Client: The target is an ATPase from Bacillota, possibly just one domain of it.

Target sequence: MNNRNETRYFQVALTTLDENVLARELRPLKEIRDSYPKYLLTMDTFNKDANYDGIQKKNILDWLLEKD

Starting nanobody sequence: QVQLQESGGGLVQAGGSLRLSCAASGSLGSFNIMGWYRQAPGKEREFVAGILNVGNAMYADSVKGRFTISRDNAKNTVYLQMNSLKPEDTAVYYCAVFDFEPVGDSGVYRLAYDYWGQGTQVTVSS

Predicted starting complex, target first:
């Protein structure tokens, strides 16, 4: 029937420069208790490949480029 | 389920322009990305341009400055204005929509579906 994607979770953030903003954006992803991949999608390029305890930061353009 | 209908491809001389359209039927979520990929003969499919439903546009380096992506959210339609076309732009152009679904009330999304069009041929002659 469908072309359903494998489960992957995304939080979208404008910027991750402020430590308190970053912590707030990461919290809902950390509260998901399964082992499916978790991404923080951003528009900025600051620390663009950072990993926060298994949550992978990803620039949206880079994500689109990798969809091939 | 969403269906994509592409239009606007064709044959054009180098230096010319074309405008591609892709209408999405059905409902898209509150967060989605519409865009265009292309595939030339003998090459892998590559990203061309994408646009968030909130309006931010992104481009592959090879088309930046020549192509403009836009969308009309009321019509769920994405457009690609292609100017200063080169023979290297010859390809089948595919509309793509990446539709995300909210996970509860958390503000988190999951990627539910990738939708792809059938493709429209763009041929740029020298």
């Amino acid at each position: 029937m469908n072309n359903r994607n494998e489960t992957r979770y995304f939080q979208v953030a404008l910027t991750t420069l402020d430590e308190n903003v970053l912590a707030r954006e990461l919290r809902p992803l950390k509260e998901i208790r399964d082992s499916y991949p978790k991404y923080l999608l951003t528009m900025d390029t600051f620390n663009k490949d950072a990993n926060y305890d298994g949550i992978q930061k990803k620039n949206i353009l880079d994500w689109l480029l990798e969809k091939d | 389920q969403v269906q994509l209908q592409e239009s606007g491809g064709g044959l054009v001389q180098a230096g010319g322009s074309l405008r591609l359209s892709c209408a999405a039927s059905g409902s898209l979520g509150s967060f989605n990305i519409m865009g265009w990929y292309r595939q030339a003969p003998g090459k892998e499919r590559e990203f061309v341009a994408g646009i968030l439903n909130v309006g931010n546009a992104m481009y592959a380096d090879s088309v930046k400055g020549r192509f403009t992506i836009s969308r009309d959210n009321a019509k769920n339609t994405v457009y690609l204005q292609m100017n200063s076309l080169k023979p290297e732009d010859t390809a089948v152009y595919y509309c793509a929509v990446f539709d995300f679904e909210p996970v509860g009330d958390s503000g988190v999304y999951r990627l539910a579906y990738d939708y792809w069009g059938q493709g429209t041929q763009v041929t740029v002659s020298s």

Consultant: All structures and effects on binding here are computed estimates, untested by experiment.

Client: Numbering each chain sequentially, what do the nanobody substitutions L52→F, N56→S, F100→W and A112→P do to the interaction?

Consultant: They are predicted to loosen it. In CDR3, W100 keeps target F10 but trades target W63 for L41. P112 touches that tryptophan, but the backbone hydrogen bond to target N5 disappears, and proline has no amide hydrogen to donate. The individual effects cannot be separated, and the starting design remains the parent.

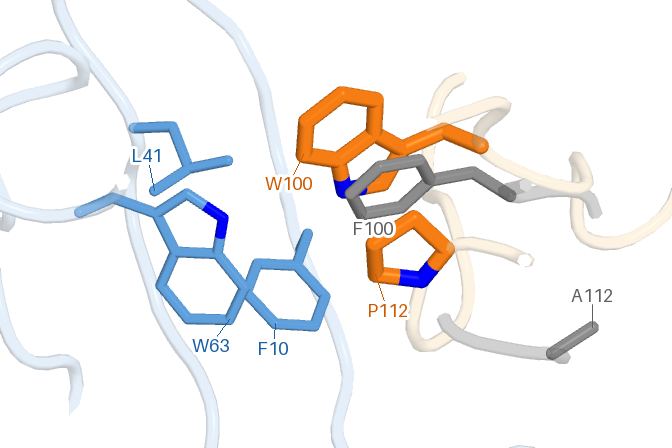
F100→W and A112→P near target F10, L41 and W63, with old side chains gray, new ones orange and target residues blue. The close-ups each come from a single predicted structure, whose polar contacts are dashed; some don't hold up in repeat predictions, and the text doesn't count them.

Client: Is L111→Y harmful or helpful to the complex?

Consultant: Helpful, in the predictions. This CDR3 tyrosine keeps leucine's packing on target N5, F10 and W63, and adds a backbone hydrogen bond with target R8 and a hydrogen bond to target K67. A ring probably suits those aromatic neighbors. This variant becomes the parent.

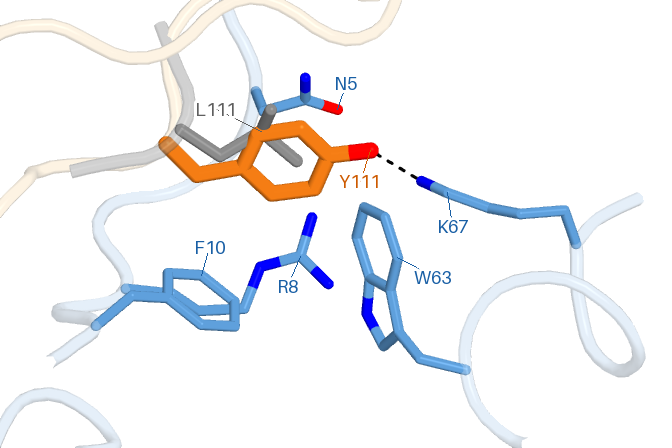
L111→Y with target N5, R8, F10, W63 and K67.

Client: Is the F98→D variant a poorer binder than that parent?

Consultant: Yes, it is predicted to be poorer. The CDR3 aspartate forms a salt bridge with target K67 but gives up the ring's packing on target W63 and L64. The nanobody's framework Y37 also loses its hold on the target. In this parent, the charge pair apparently cannot cover those losses.

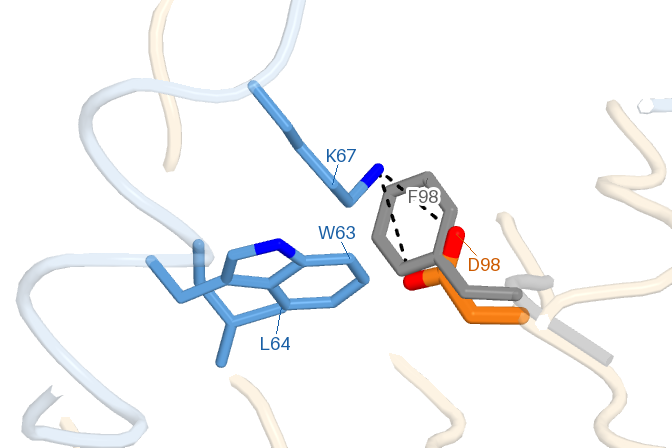
F98→D with target W63, L64 and K67.

Client: What do V103→I, G107→P, Y109→F and Y111→F do together?

Consultant: They weaken the modeled interaction. I103 and F109 preserve the old contacts, and P107 reaches target P28. F111 still lies against target F10 and W63, but the hydrogen bonds to target R8 and K67 vanish. That may contribute, though no substitution is isolated.

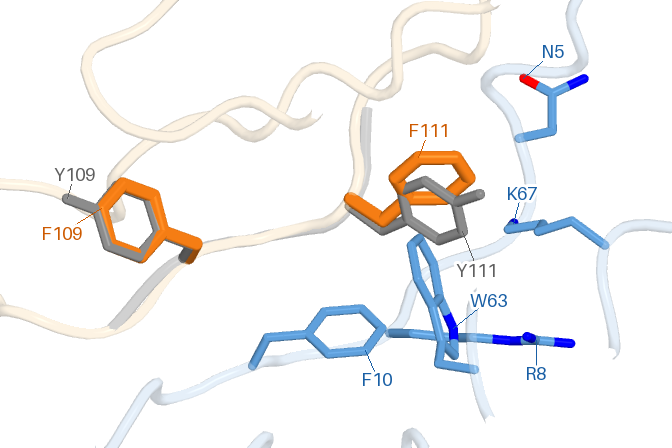
Y111→F and Y109→F with target N5, R8, F10, W63 and K67.

Client: Is combining F98→D, E101→R, Y111→F and Y113→D harmful or helpful?

Consultant: The prediction is helpful, and all four pass into the new parent. D98 now hydrogen-bonds to target W63 besides pairing with K67, while F111 retains the backbone bond to target R8. R101 and D113 make no lasting contact, giving up a salt bridge to target R4 and packing near the target's N-terminus, respectively. Since F98→D hurts alone, its value seems to depend on its surroundings.

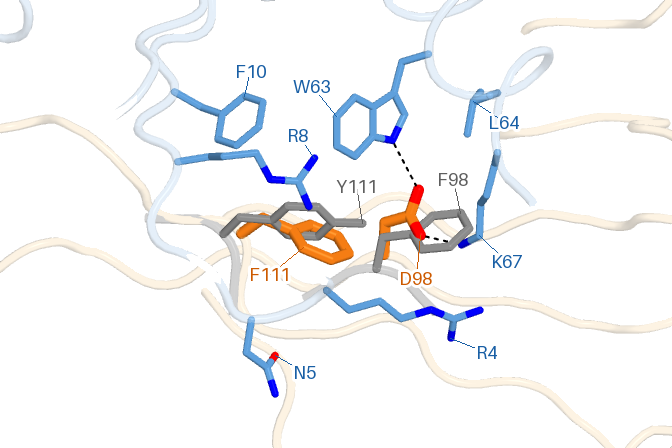
Y111→F and F98→D with target R4, R8, F10, W63, L64 and K67.

Client: Does D114→E make a poorer binder?

Consultant: No, the predicted binding is equivalent. At this CDR3 position either acid rests against target K67 and forms a salt bridge, so the extra length seems unimportant. The parent keeps D114.

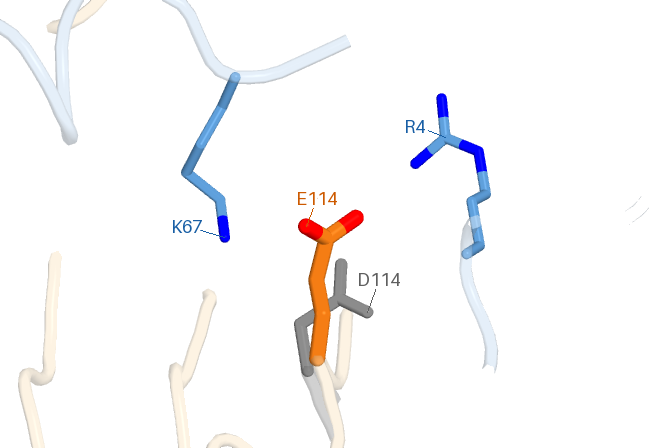
D114→E with target R4 and K67.

Client: How do I33→V, L52→M, F100→S and D114→Y affect the interaction?

Consultant: They are expected to loosen it greatly. V33 and M52 keep their target contacts, but little S100 holds only target F10, losing L41 and W63. Y114 touches target K67 without a salt bridge. Stripping the ring from a hydrophobic patch is one plausible cause.

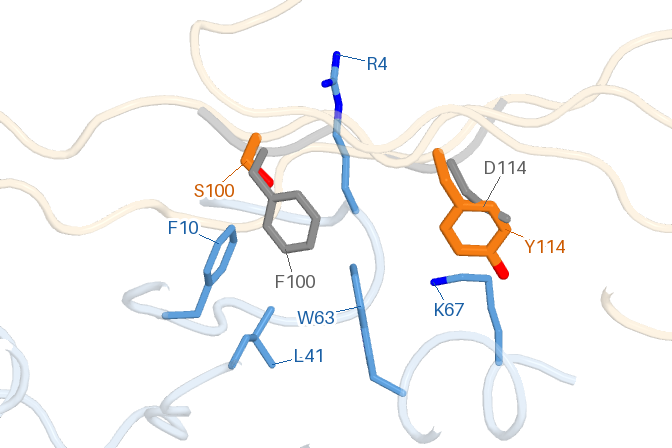
F100→S and D114→Y with target F10, L41, W63 and K67.

Client: Is F111→I harmful or helpful?

Consultant: Very harmful, as modeled. Isoleucine still meets target F10 and W63, but the backbone bond to target R8 goes, as do the hydrogen bonds from nanobody Y37 and D98. Hydrophobicity alone seems insufficient; a flat ring may seat the loop better.

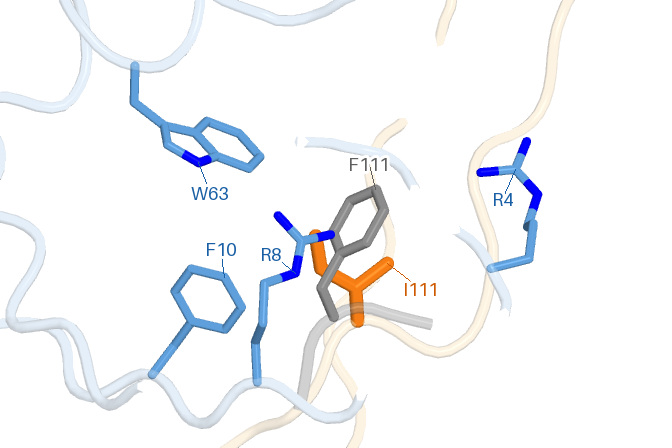
F111→I with target R8, F10 and W63.

Client: Is a variant with N56→I, D98→Y, V103→F and D114→Q a poorer binder?

Consultant: Yes, by prediction. Both salt bridges to target K67 disappear, along with D98's hydrogen bond to target W63. Y98 settles on target L64 and F103 reaches target I32, but the added packing apparently does not compensate.

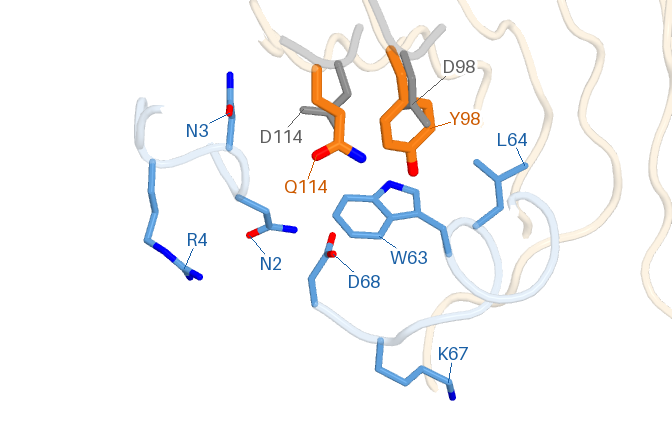
D98→Y and D114→Q with target N2, W63, L64 and K67.

Client: What happens to the interaction with N32→S, S106→T, G107→S and D114→T?

Consultant: It is predicted to tighten, making this the parent. In CDR3, S107 hydrogen-bonds to target Q11, where glycine could use only its backbone. T114 replaces the salt bridge to target K67 with a hydrogen bond, while D98 keeps its charge pair. S32 and T106 have no stable contact. Small hydroxyl side chains may suit these polar partners, but the credit belongs to the set.

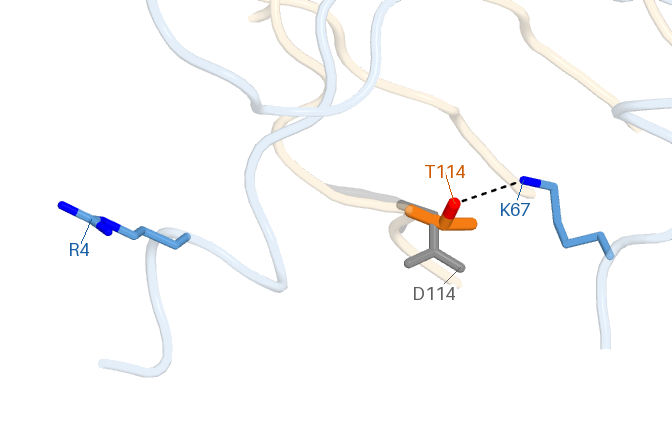
D114→T with target R4 and K67.

Client: Does F100→V harm or help the complex?

Consultant: It does great harm in the predictions. Valine touches target F10 but no longer W63, and nanobody D98 loses its hydrogen bond to that tryptophan. This lone substitution suggests that phenylalanine's reach across both target rings matters.

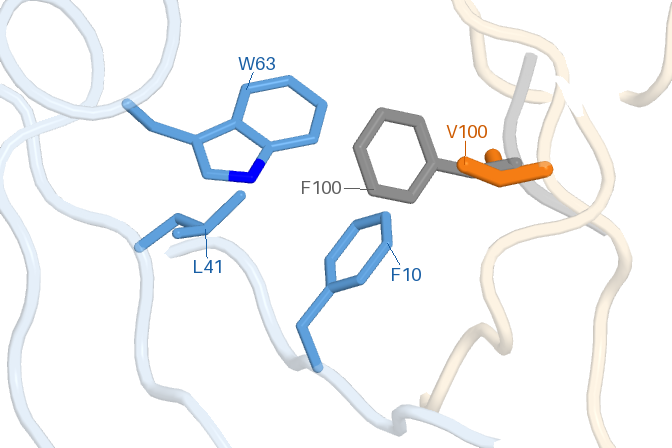
F100→V with target F10, L41 and W63.

Client: Is the Y109→F variant a poorer binder?

Consultant: No, it is computed to be about equal. The contact with target V12 goes, but the backbone hydrogen bond with the target's strand at F10 survives. That bond needs no hydroxyl, which may explain the tolerance. The parent keeps Y109.

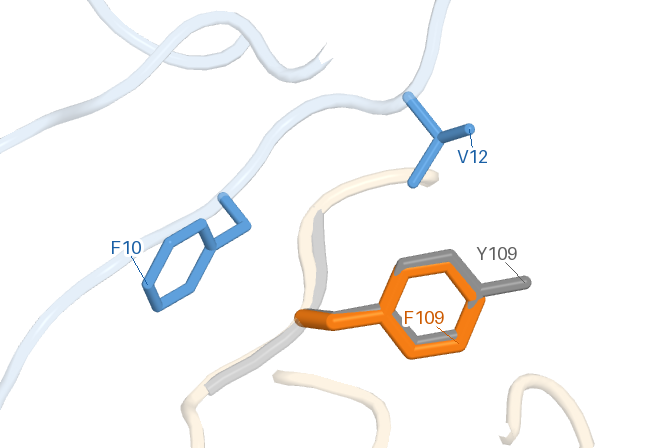
Y109→F with target F10 and V12.

Client: What do F31→V, F100→L, V108→P and R110→L do to the interaction?

Consultant: They loosen it sharply in the model. V31 in CDR1 only grazes target V12, and L100 scarcely reaches target F10 and loses W63. P108 keeps target P28, L29 and I32 but loses Y9, which L110 picks up. Shrinking both phenylalanines probably leaves the hydrophobic surface poorly covered.

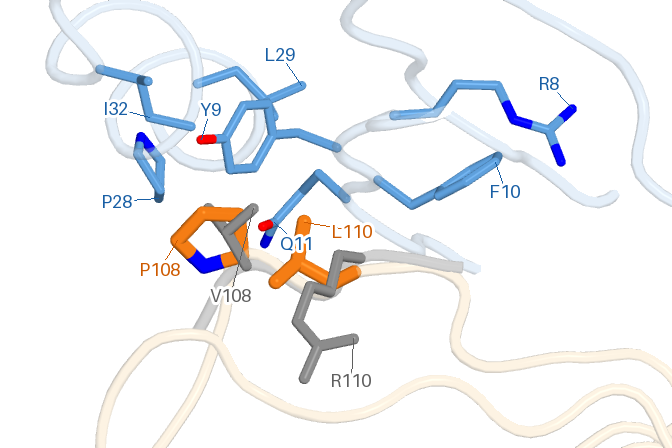
V108→P and R110→L with target R8, Y9, P28, L29 and I32.

Client: Are D98→Y, V103→T, S107→Y and F111→V harmful or helpful together?

Consultant: Strongly harmful, by prediction. V111 loses target W63 and the backbone bond to R8, while Y98 swaps polar bonds for packing on target W63 and L64. Y107's new contact with target P28 seems little compensation.

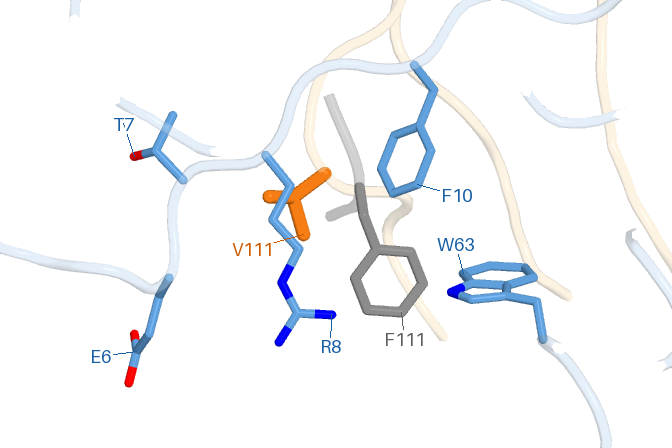
F111→V with target E6, R8, F10 and W63.

Client: Do F31→Y, N56→S, F100→V and Y109→F give a poorer binder?

Consultant: Yes, a far poorer one is predicted. The complex cannot be modeled reliably, so contacts offer no explanation. F100→V is a suspect, given its effect alone.

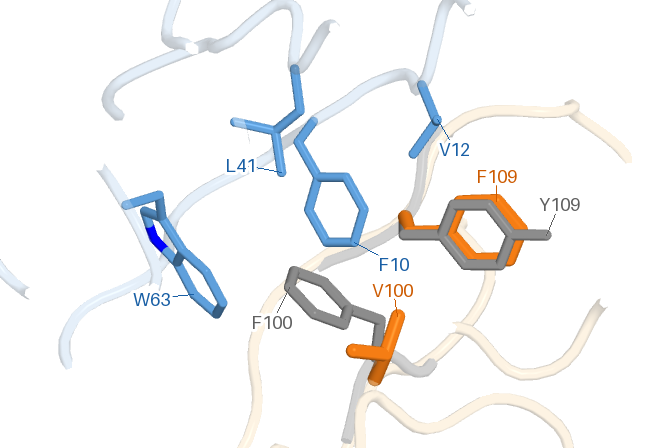
Y109→F and F100→V with target F10, V12, L41 and W63.

Client: What is the effect of L52→G, D98→R, Y109→L and R110→H?

Consultant: The computed interaction is much looser. Glycine removes a CDR2 side chain that covers target M43 and I60. R98 puts a positive charge where aspartate pairs with target K67. Either could be costly, whereas L109 preserves the backbone bond and H110 stays peripheral.

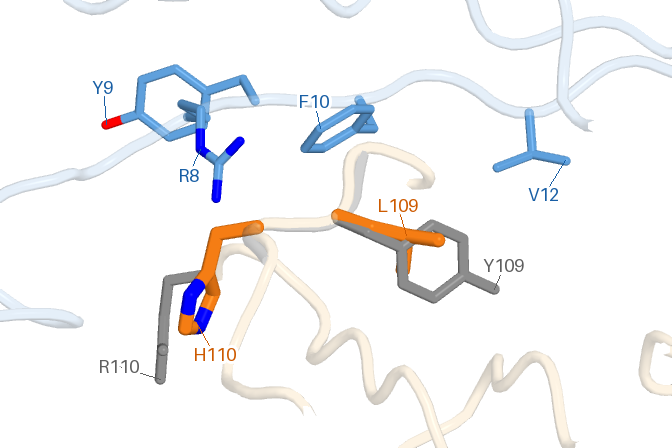
Y109→L and R110→H with target R8, Y9, F10 and V12.

Client: Is the set F31→L, D98→P, F100→Y and V108→W harmful or helpful?

Consultant: It is expected to be very harmful. All four alter residues that contact the target in the parent, but no trustworthy binding arrangement emerges to show which matters.

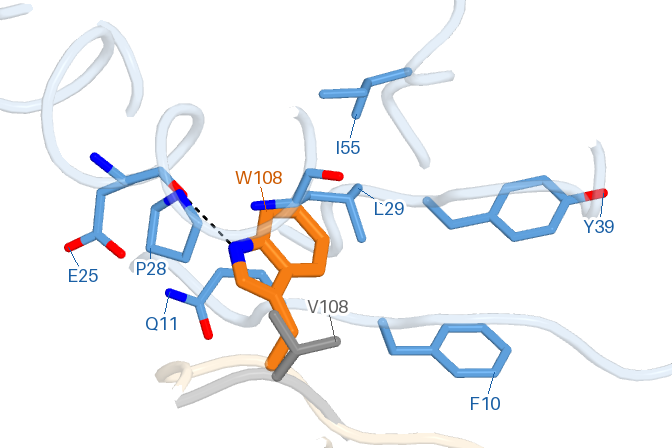
V108→W with target F10, Q11, P28 and L29.

Client: Is a variant carrying N56→E, D98→N, F100→L and V103→G a poorer binder?

Consultant: Yes, much poorer as modeled. Neutral N98 loses the bonds to target W63 and K67, L100 holds target W63 but not F10, and G103 lets go of target Y9. Once more, a nonaromatic residue at 100 fails to span both rings.

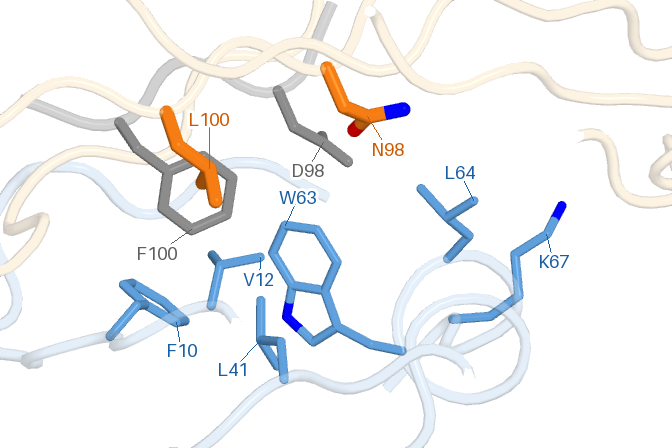
F100→L and D98→N with target F10, W63, L64 and K67.

Client: What do N56→S, D99→A, S107→G and F111→L do to the interaction?

Consultant: They are predicted to weaken it greatly. G107 loses the hydrogen bond to target Q11, and position 99 has no steady contact either way. L111 keeps target F10 and W63 but loses the backbone bond to R8, echoing isoleucine, though here the blame may be shared.

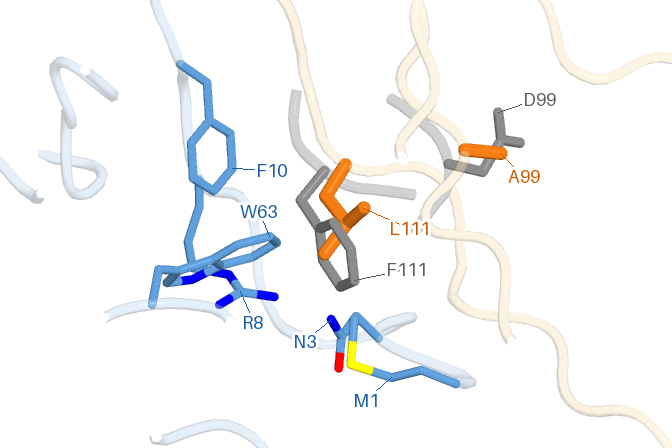
F111→L and D99→A with target R8, F10 and W63.

Client: Which design is best overall?

Consultant: The parent carrying N32→S, F98→D, E101→R, S106→T, G107→S, L111→F, Y113→D and D114→T. It has a confidently modeled interface and far better predicted binding than the start.

Its sequence is: QVQLQESGGGLVQAGGSLRLSCAASGSLGSFSIMGWYRQAPGKEREFVAGILNVGNAMYADSVKGRFTISRDNAKNTVYLQMNSLKPEDTAVYYCAVDDFRPVGDTSVYRFADTYWGQGTQVTVSS

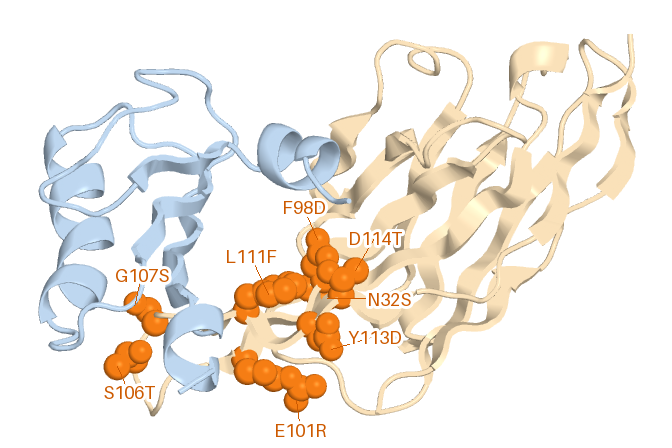
The final complex, with the target pale blue, the nanobody pale orange and side chains that differ from the start as orange spheres.

Client: What does this target want from a binder?

Consultant: The predictions most clearly favor aromatic rings against target F10 and W63: phenylalanine at nanobody position 100, and phenylalanine or tyrosine at 111. Backbone bonds from 109 and 111 secure CDR3 along the target's strand, with either ring acceptable at 109.

The best design also keeps hydrophobic F31, F47, L52, M58, V103 and V108 on the target's nonpolar surfaces, and framework Y37 bonded to the backbone of target L64. Its polar choices are S107 for target Q11, and D98 and T114 for target K67, though these succeed only within combinations.

The predictions argue against smaller, nonaromatic side chains at 100 or 111, and against trading packing for a salt bridge without regard to the surrounding loop.